# Editing a minibinder against the acetolactate synthase small subunit

Our target is the small subunit of bacterial acetolactate synthase, the regulatory part of an enzyme in branched-chain amino acid synthesis. The site is a set of beta strands and neighboring loops, with a hydrophobic patch bordered by polar and charged side chains.

Here is the target: MNVTQLSVFLENKPGRLQNILRILYENNINITALTISETQEYGVLRMIVNDPDKAQQALKGDNITSRMTDVLAIEIDDKPGSLFKVIEAFSKRGMNIEYMYAFPGKNEHKCVMIFRFENIEAAKNILATEGYTIVKKIDLIGE

And here is our starting binder, 65 residues long: SRAEEWTELLKLEADNIFEQLPKSIQNQIRGEFEALKAKLFAGVETPEDAVEAYKELMALLEKYQ

The predicted pose of the binder on its target:
């Protein structure tokens, strides 16, 4: 099962991010990972949350729109060269990674990488061939 | 792509702002809003293109806010 990422538009004004976080907090929504992608004037907040449907609904109630995107979560060893090997496996096969971000996994000696691919199914096949563990939605966010 | 992500988010934001206008205004300008939105986002290839399209579309809506 693919992991769902929630993306939200950020204005270049103070308070938008704080307000998003407040809404999630007030609705008991846990954020497992996040990153911000930006231009000079605006940004996109990308989040992995434990209940993306509830999160989107809560944000919509405060006139904050969001987009759901399928991403892959991959567990890798927290040691030198681990990320390079994953990137090399994709590069060898001409697979473009649109973006990625990391967060600590539940296992002390591992981290979790979130990857966005244009062709998620092809990426899954590459990972299976190379023997990487794709982190299931339920293991990542408890569903 | 990143350009598609930004385009989708910015179109949703614009639609949300449009829907906050009084219903009479919505009915008055819906055609112009939809036509301009389609025109401006048709040529988007980068996140920066999407931002420029969004800013120009918002200029239309600012007249009524």
């Amino acid at each position: 099962m693919n992991v769902t990422q929630l993306s939200v538009f950020l204005e270049n004004k103070p308070g938008r991010l704080q307000n998003i976080l407040r809404i999630l907090y007030e609705n008991n929504i846990n954020i497992t990972a996040l990153t911000i992608s930006e231009t000079q004037e605006y940004g996109v907040l990308r989040m992995i949350v434990n209940d993306p449907d509830k999160a989107q609904q809560a944000l919509k109630g405060d006139n904050i729109t969001s987009r759901m995107t399928d991403v892959l979560a991959i567990e890798i060893d927290d040691k030198p060269g681990s990320l390079f090997k994953v990137i090399e496996a994709f590069s060898k096969r001409g697979m473009n990674i649109e973006y990625m971000y990391a967060f600590p996994g539940k296992n002390e000696h591992k981290c979790v990488m979130i990857f966005r691919f244009e062709n998620i199914e092809a990426a899954k096949n590459i990972l299976a061939t190379e023997g990487y563990t794709i982190v299931k939605k339920i293991d990542l966010i408890g569903e | 792509s990143r350009a598609e992500e930004w385009t989708e988010l910015l179109k949703l934001e614009a639609d949300n702002i449009f829907e906050q206008l009084p219903k009479s205004i919505q009915n008055q300008i819906r055609g112009e809003f939809e036509a301009l939105k389609a025109k401006l986002f048709a040529g988007v290839e980068t996140p920066e293109d999407a931002v420029e399209a969004y800013k120009e579309l918002m200029a239309l809506l600012e007249k009524y806010q």

None of these binders has been made or tested, and all structures and outcomes are computed.

The binder's first helix lies across target S7, F9 and V44, while its third helix meets target T39, E41 and Y42. Each candidate is built from the best design so far, which I call the baseline.

## E13H

We begin in the first helix. Binder E13 rests against target F9 and forms a salt bridge with target R16, but also sits near the negative charge of target E11. Of the two, the baseline and the E13H candidate, the better predicted binder is the candidate, by a wide margin. It becomes the baseline.

Histidine keeps the F9 contact and adds packing and a hydrogen bond with target T65. That bond, plus relief from charge repulsion, probably outweighs the lost salt bridge.

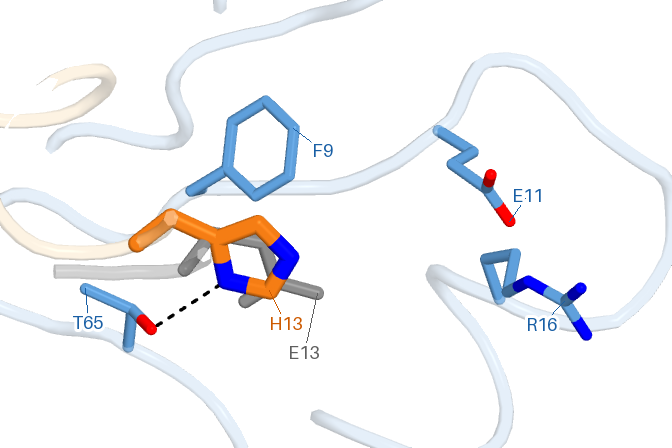
E13H is shown with the old side chain gray, the new one orange, and target F9, E11, R16 and T65 blue. Only one of the repeated predictions is pictured each time, with dashes for its possible hydrogen bonds; the text follows the consensus of the predictions, so the two can differ.

## R2E

Binder R2, in the opening loop, has no lasting contact with the target. If I had to sum up the prediction for R2E in a word, it would be neutral, so the baseline stays.

The glutamate hydrogen-bonds to target S37 and pairs with target R46. Meanwhile, binder E4 loses its salt bridge to target R116 and binder E5 loses some packing, so the gains and losses may cancel.

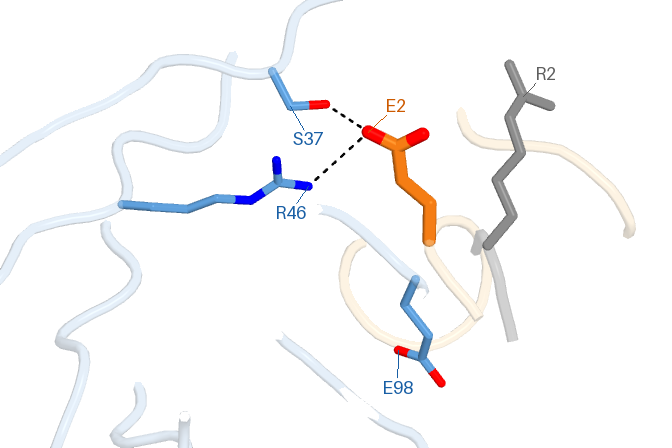
R2E is shown with target S37, R46 and E98.

## Y54M

In the third helix, binder Y54 leans on target Y42. We evaluate Y54M for its computed effect on binding, and the call is neutral. We keep tyrosine.

Methionine reaches the same target ring, which suggests that a flexible hydrophobic side chain can also do this job.

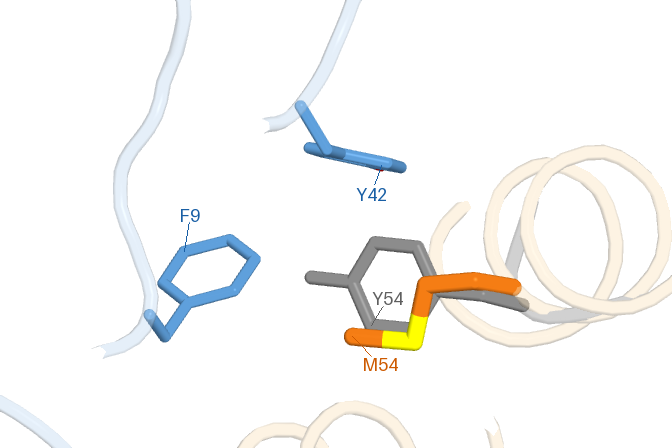
Y54M is shown with target F9 and Y42.

## E48M

Earlier in that helix, binder E48 lies against T39 in a target loop. Between the baseline and E48M, the better predicted binder is the baseline.

Methionine still touches T39, so the local contact doesn't explain the drop. Perhaps a polar side chain suits this position better.

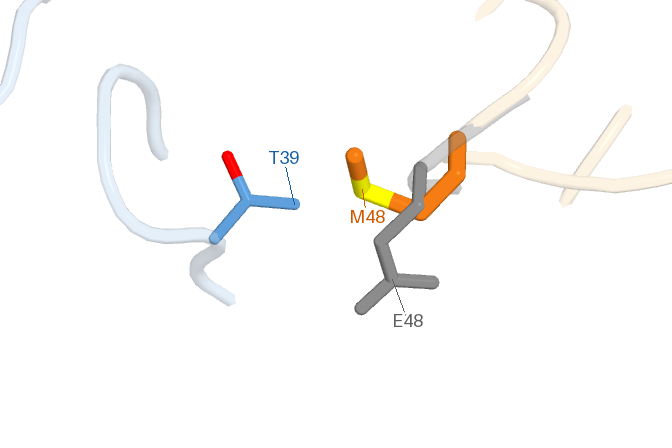
E48M is shown with target T39.

## W6T

Back in the first helix, binder W6 spreads over target S37, E38, T39, Y42, G43 and V44, and hydrogen-bonds to S37. My word for the predicted effect of W6T is worse, and by a lot. Tryptophan stays.

Threonine keeps no steady hold on the target. It is probably too short to cover the surface that the broad indole ring buries.

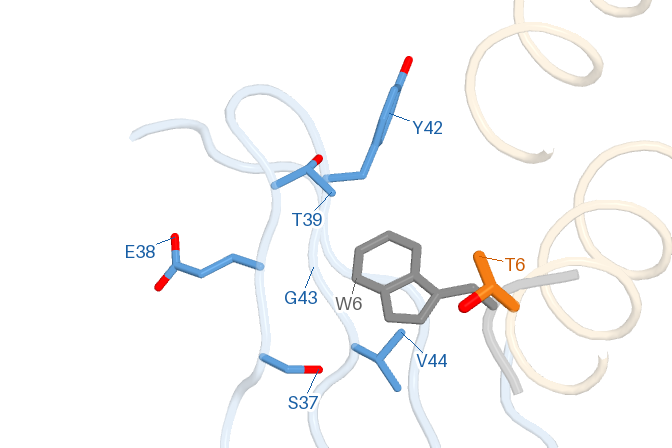
W6T is shown with target S37, E38, T39, Y42, G43 and V44.

## R2K, E5D and E48D

These edits all preserve charge. Binder R2 has no stable partner, and binder E48 touches target T39. Binder E5, in the first helix, lies against target S7, V44, R46 and Y99, with a hydrogen bond to S7 and a salt bridge to R46. On predicted binding, the call is neutral, and the baseline stands.

The backbone of binder K2 bonds to target E98. Binder D5 hydrogen-bonds to target S7 and Y99 and pairs with target R46 and R67, while binder D48 only grazes T39. The polar network seems able to rearrange around a shorter acid at position 5.

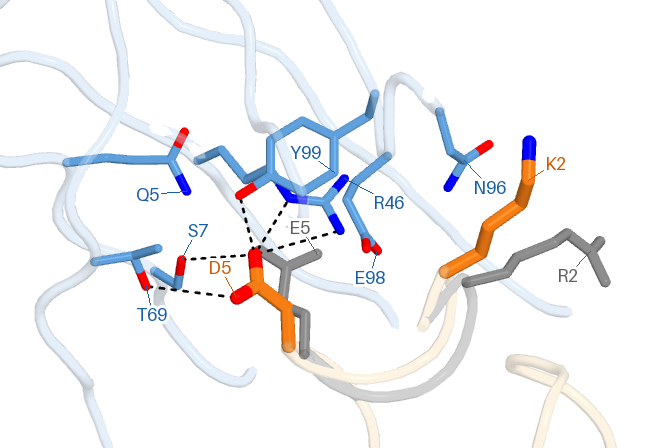
E5D and R2K are shown with target residues including S7, R46, E98 and Y99.

## L9G

Binder L9, in the first helix, nestles among target S7, V8, F9, V44, T65 and S66. Of the baseline and L9G, the baseline is predicted to bind far better, and we keep it.

With glycine, the binder cannot be placed reliably on the target. Removing the side chain likely leaves a hydrophobic gap, and glycine may also loosen the helix.

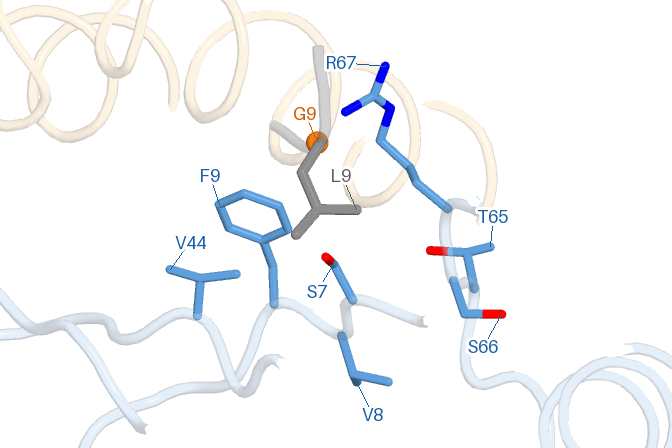
L9G is shown with target residues including S7, F9, V44 and S66.

## K55Y

Binder K55, in the third helix, lies along target E41 and forms a salt bridge with it. Summed up briefly, the prediction for K55Y is much worse. Lysine stays.

No trustworthy bound arrangement emerges, so I can't describe new contacts. A plausible cause is that a bulky, neutral ring cannot replace a positive charge beside E41.

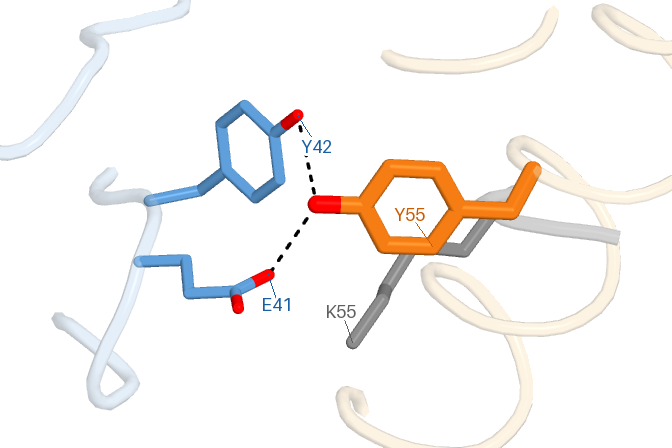
K55Y is shown with target E41 and Y42.

## S1N, L9M and K55R

At the binder's tip, the S1 backbone bonds to target E98. Binder L9 covers the patch around target F9 and V44, and binder K55 pairs with target E41. Judged on computed binding, these edits together are neutral, and none carries forward.

Binder N1 lets go of E98, binder M9 covers much of the same patch, and binder R55 keeps the salt bridge. Preserving hydrophobicity at position 9 and charge at position 55 may be why little changes.

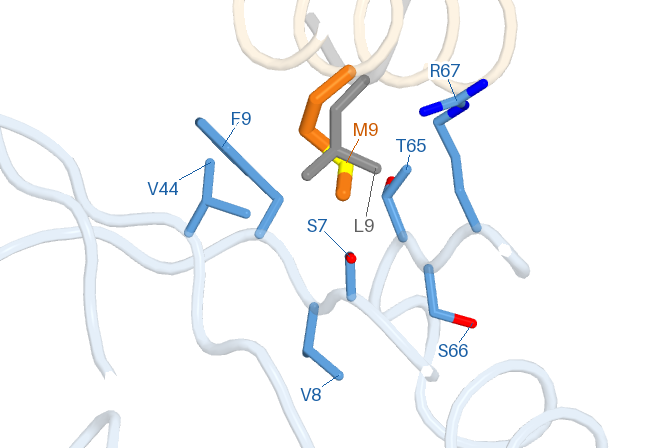
L9M is shown with target residues including S7, F9, V44 and R67.

## E8D, N16S and Q20S

Here we shorten side chains along the first helix. Binder E8 rests on target R67, binder N16 hydrogen-bonds to target T65, and binder Q20 brushes target N63. Between this candidate and the baseline, the stronger expected binder is the baseline.

Binder D8 gains a salt bridge to R67, but the serines lose the T65 bond and the touch on N63. Binder E4 also parts from target R116. Those losses may outweigh the gain, though we can't blame any single edit.

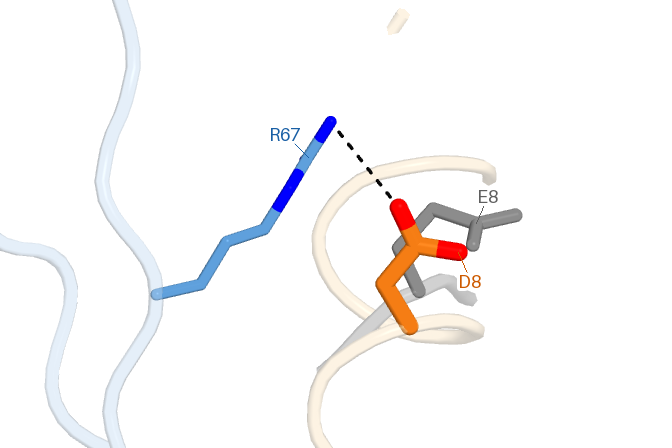
E8D is shown with target R67.

## S1N, L9I and H13Q

Binder S1 bonds through its backbone to target E98, and binder L9 sits on the central strands. Binder H13 touches target F9 and hydrogen-bonds to target T65. In a word, the prediction for this set is better, and all three edits enter the baseline.

Binder Q13 preserves histidine's contacts, including the hydrogen bond. Binder N1 has no settled contact, and binder I9 reaches only target F9, T65 and S66. Elsewhere, target R67 gains a salt bridge from binder E4 and packing from binder L12. That may help, but the contacts don't clearly explain the improvement.

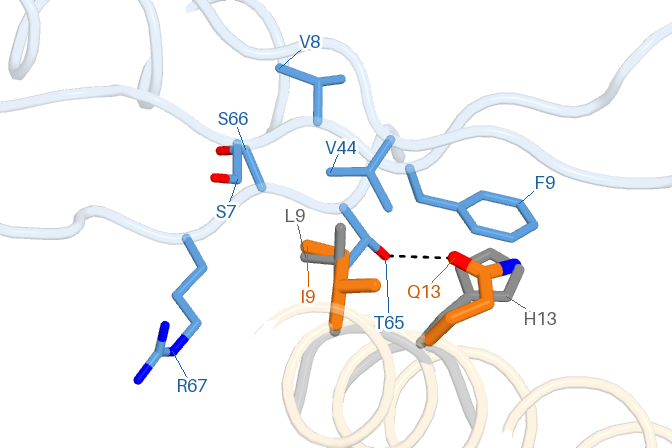
L9I and H13Q are shown with target residues including F9, T65, S66 and R67.

## R2E, I9L and L10F

Binder R2 still lacks a steady partner. Binder I9 meets target F9, T65 and S66, and its helix neighbor L10 touches target F9. We evaluate the combination for predicted binding, and the call is favorable. This is our new baseline.

Binder E2 bonds to target S37, pairs with target R46 and rests on target Y99. The restored leucine adds target S7, V8, V44 and R67, while binder F10 spans target F9 and Y42. Fuller hydrophobic coverage is a reasonable explanation. R2E alone is neutral on an earlier baseline, but we can't divide the credit here.

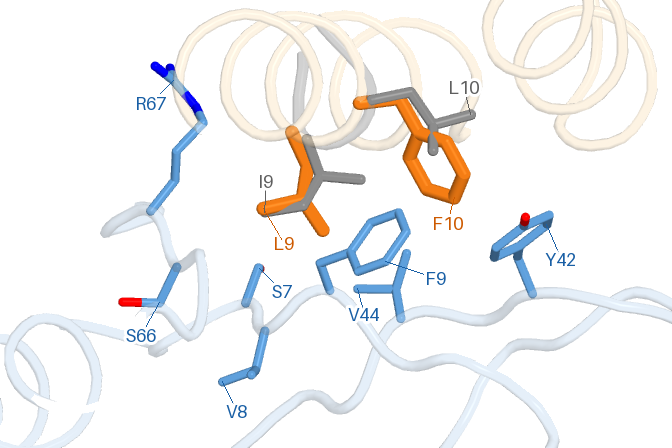
I9L and L10F are shown with target residues including S7, F9, Y42 and V44.

## E2D, E5H and E8D

Binder E2 and E5 now both pair with target R46. The former also hydrogen-bonds to target S37, and the latter to target Q5, S7 and Y99. Binder E8 lies against target R67. Of the two designs, the better predicted binder is the baseline, so we leave these edits behind.

Binder D2 keeps only its salt bridge, and binder D8 gains one with R67. Binder H5 turns toward target E98 and R116. Abandoning the network around R46 may be the cost, although the edits aren't separated.

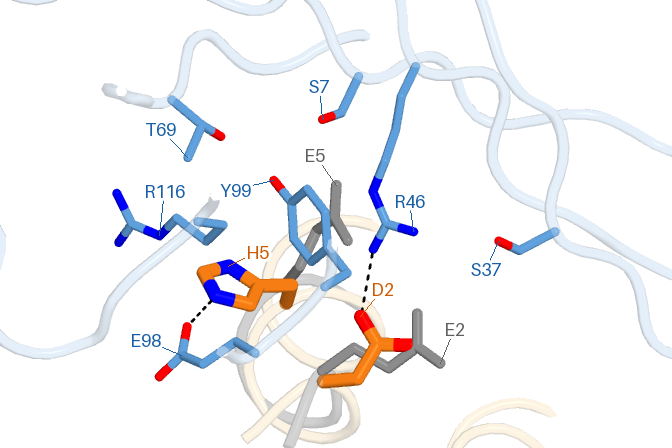
E5H and E2D are shown with target residues including S7, S37, R46, E98 and R116.

## L9F

Binder L9 currently touches target S7, V8, F9, V44, T65, S66 and R67. If I had to sum up the modelled binding of L9F, I'd say far worse. Leucine stays.

The ring retains most of those neighbors, but binder E2 loses its bridge to target R46, and binder E5 loses its bonds to target Q5 and S7. The extra bulk may nudge the helix away from these polar partners.

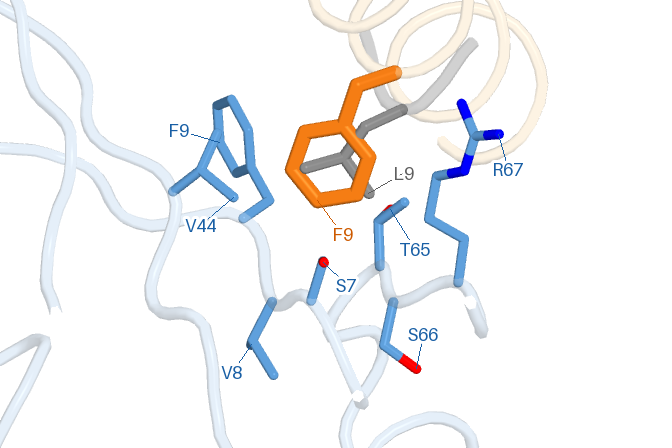
L9F is shown with target residues including S7, F9, V44 and R67.

## Q13I

Binder Q13 lies against target F9 and T65 and hydrogen-bonds to the latter. Assessing Q13I for predicted binding, the call is strongly unfavorable, so we retain glutamine.

The binder's placement becomes uncertain. Isoleucine's side chain cannot hydrogen-bond, which fits the idea that histidine and glutamine suit this position because they bond to T65.

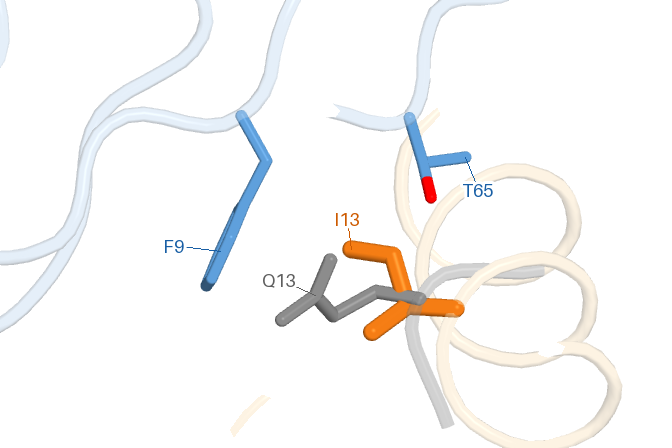
Q13I is shown with target F9 and T65.

## N1E, L9I and Y54F

Binder N1 skims target E98, binder L9 fills the central patch, and binder Y54 contacts target F9 and Y42. Between the baseline and this candidate, the binding prediction favors the baseline.

Binder E1 and F54 keep their predecessors' contacts, while binder I9 loses target V8, V44 and T65. Thinner packing may contribute, but L9I also appears in an improved combination, so its own effect remains uncertain.

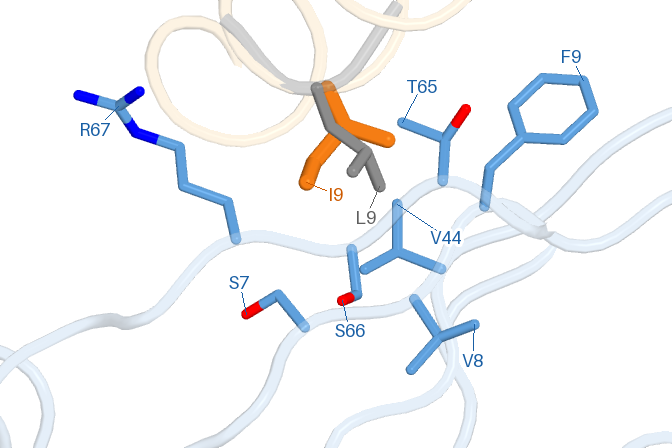
L9I is shown with target residues including V8, F9, V44 and T65.

## S1N, R2E, L10F and E13Q

The best design overall is the baseline formed by the R2E, I9L and L10F candidate. It differs from the start by S1N, R2E, L10F and E13Q, and is predicted to bind far better, with a confidently modelled interface.

Here is its sequence: NEAEEWTELFKLQADNIFEQLPKSIQNQIRGEFEALKAKLFAGVETPEDAVEAYKELMALLEKYQ

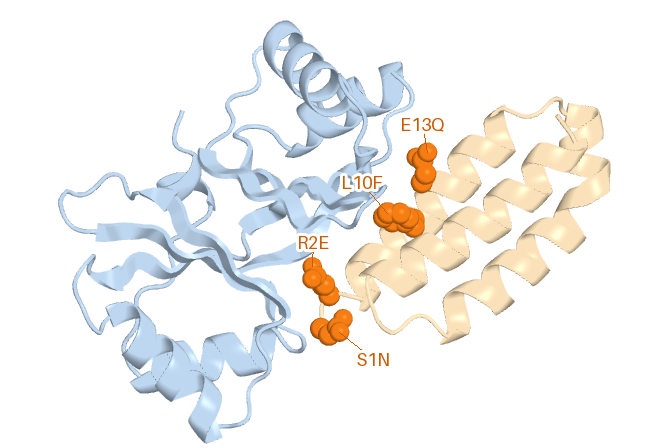
The final complex is shown with the target pale blue, the binder pale orange, and the S1N, R2E, L10F and E13Q side chains as orange spheres.

So what does this target want? The predictions favor a hydrophobic center on the binder's first helix, with a broad tryptophan at position 6 and leucine at position 9. Methionine and isoleucine at 9 are tolerated in some combinations. Phenylalanine at 10 reaches target F9 and Y42, though its benefit is never isolated.

Around that center, they favor a hydrogen-bonding glutamine or histidine at binder position 13 for target T65, and a positive charge at 55 for target E41. Evidence from combined edits also points to an acid at 5 facing target R46. Binder positions 2 and 54 look more forgiving.

The predictions argue most strongly against shrinking binder W6, putting glycine or phenylalanine at 9, making 13 hydrophobic, or trading the charge at 55 for a ring. They also disfavor methionine at 48 and shortening 8, 16 and 20 together, even though that adds a salt bridge.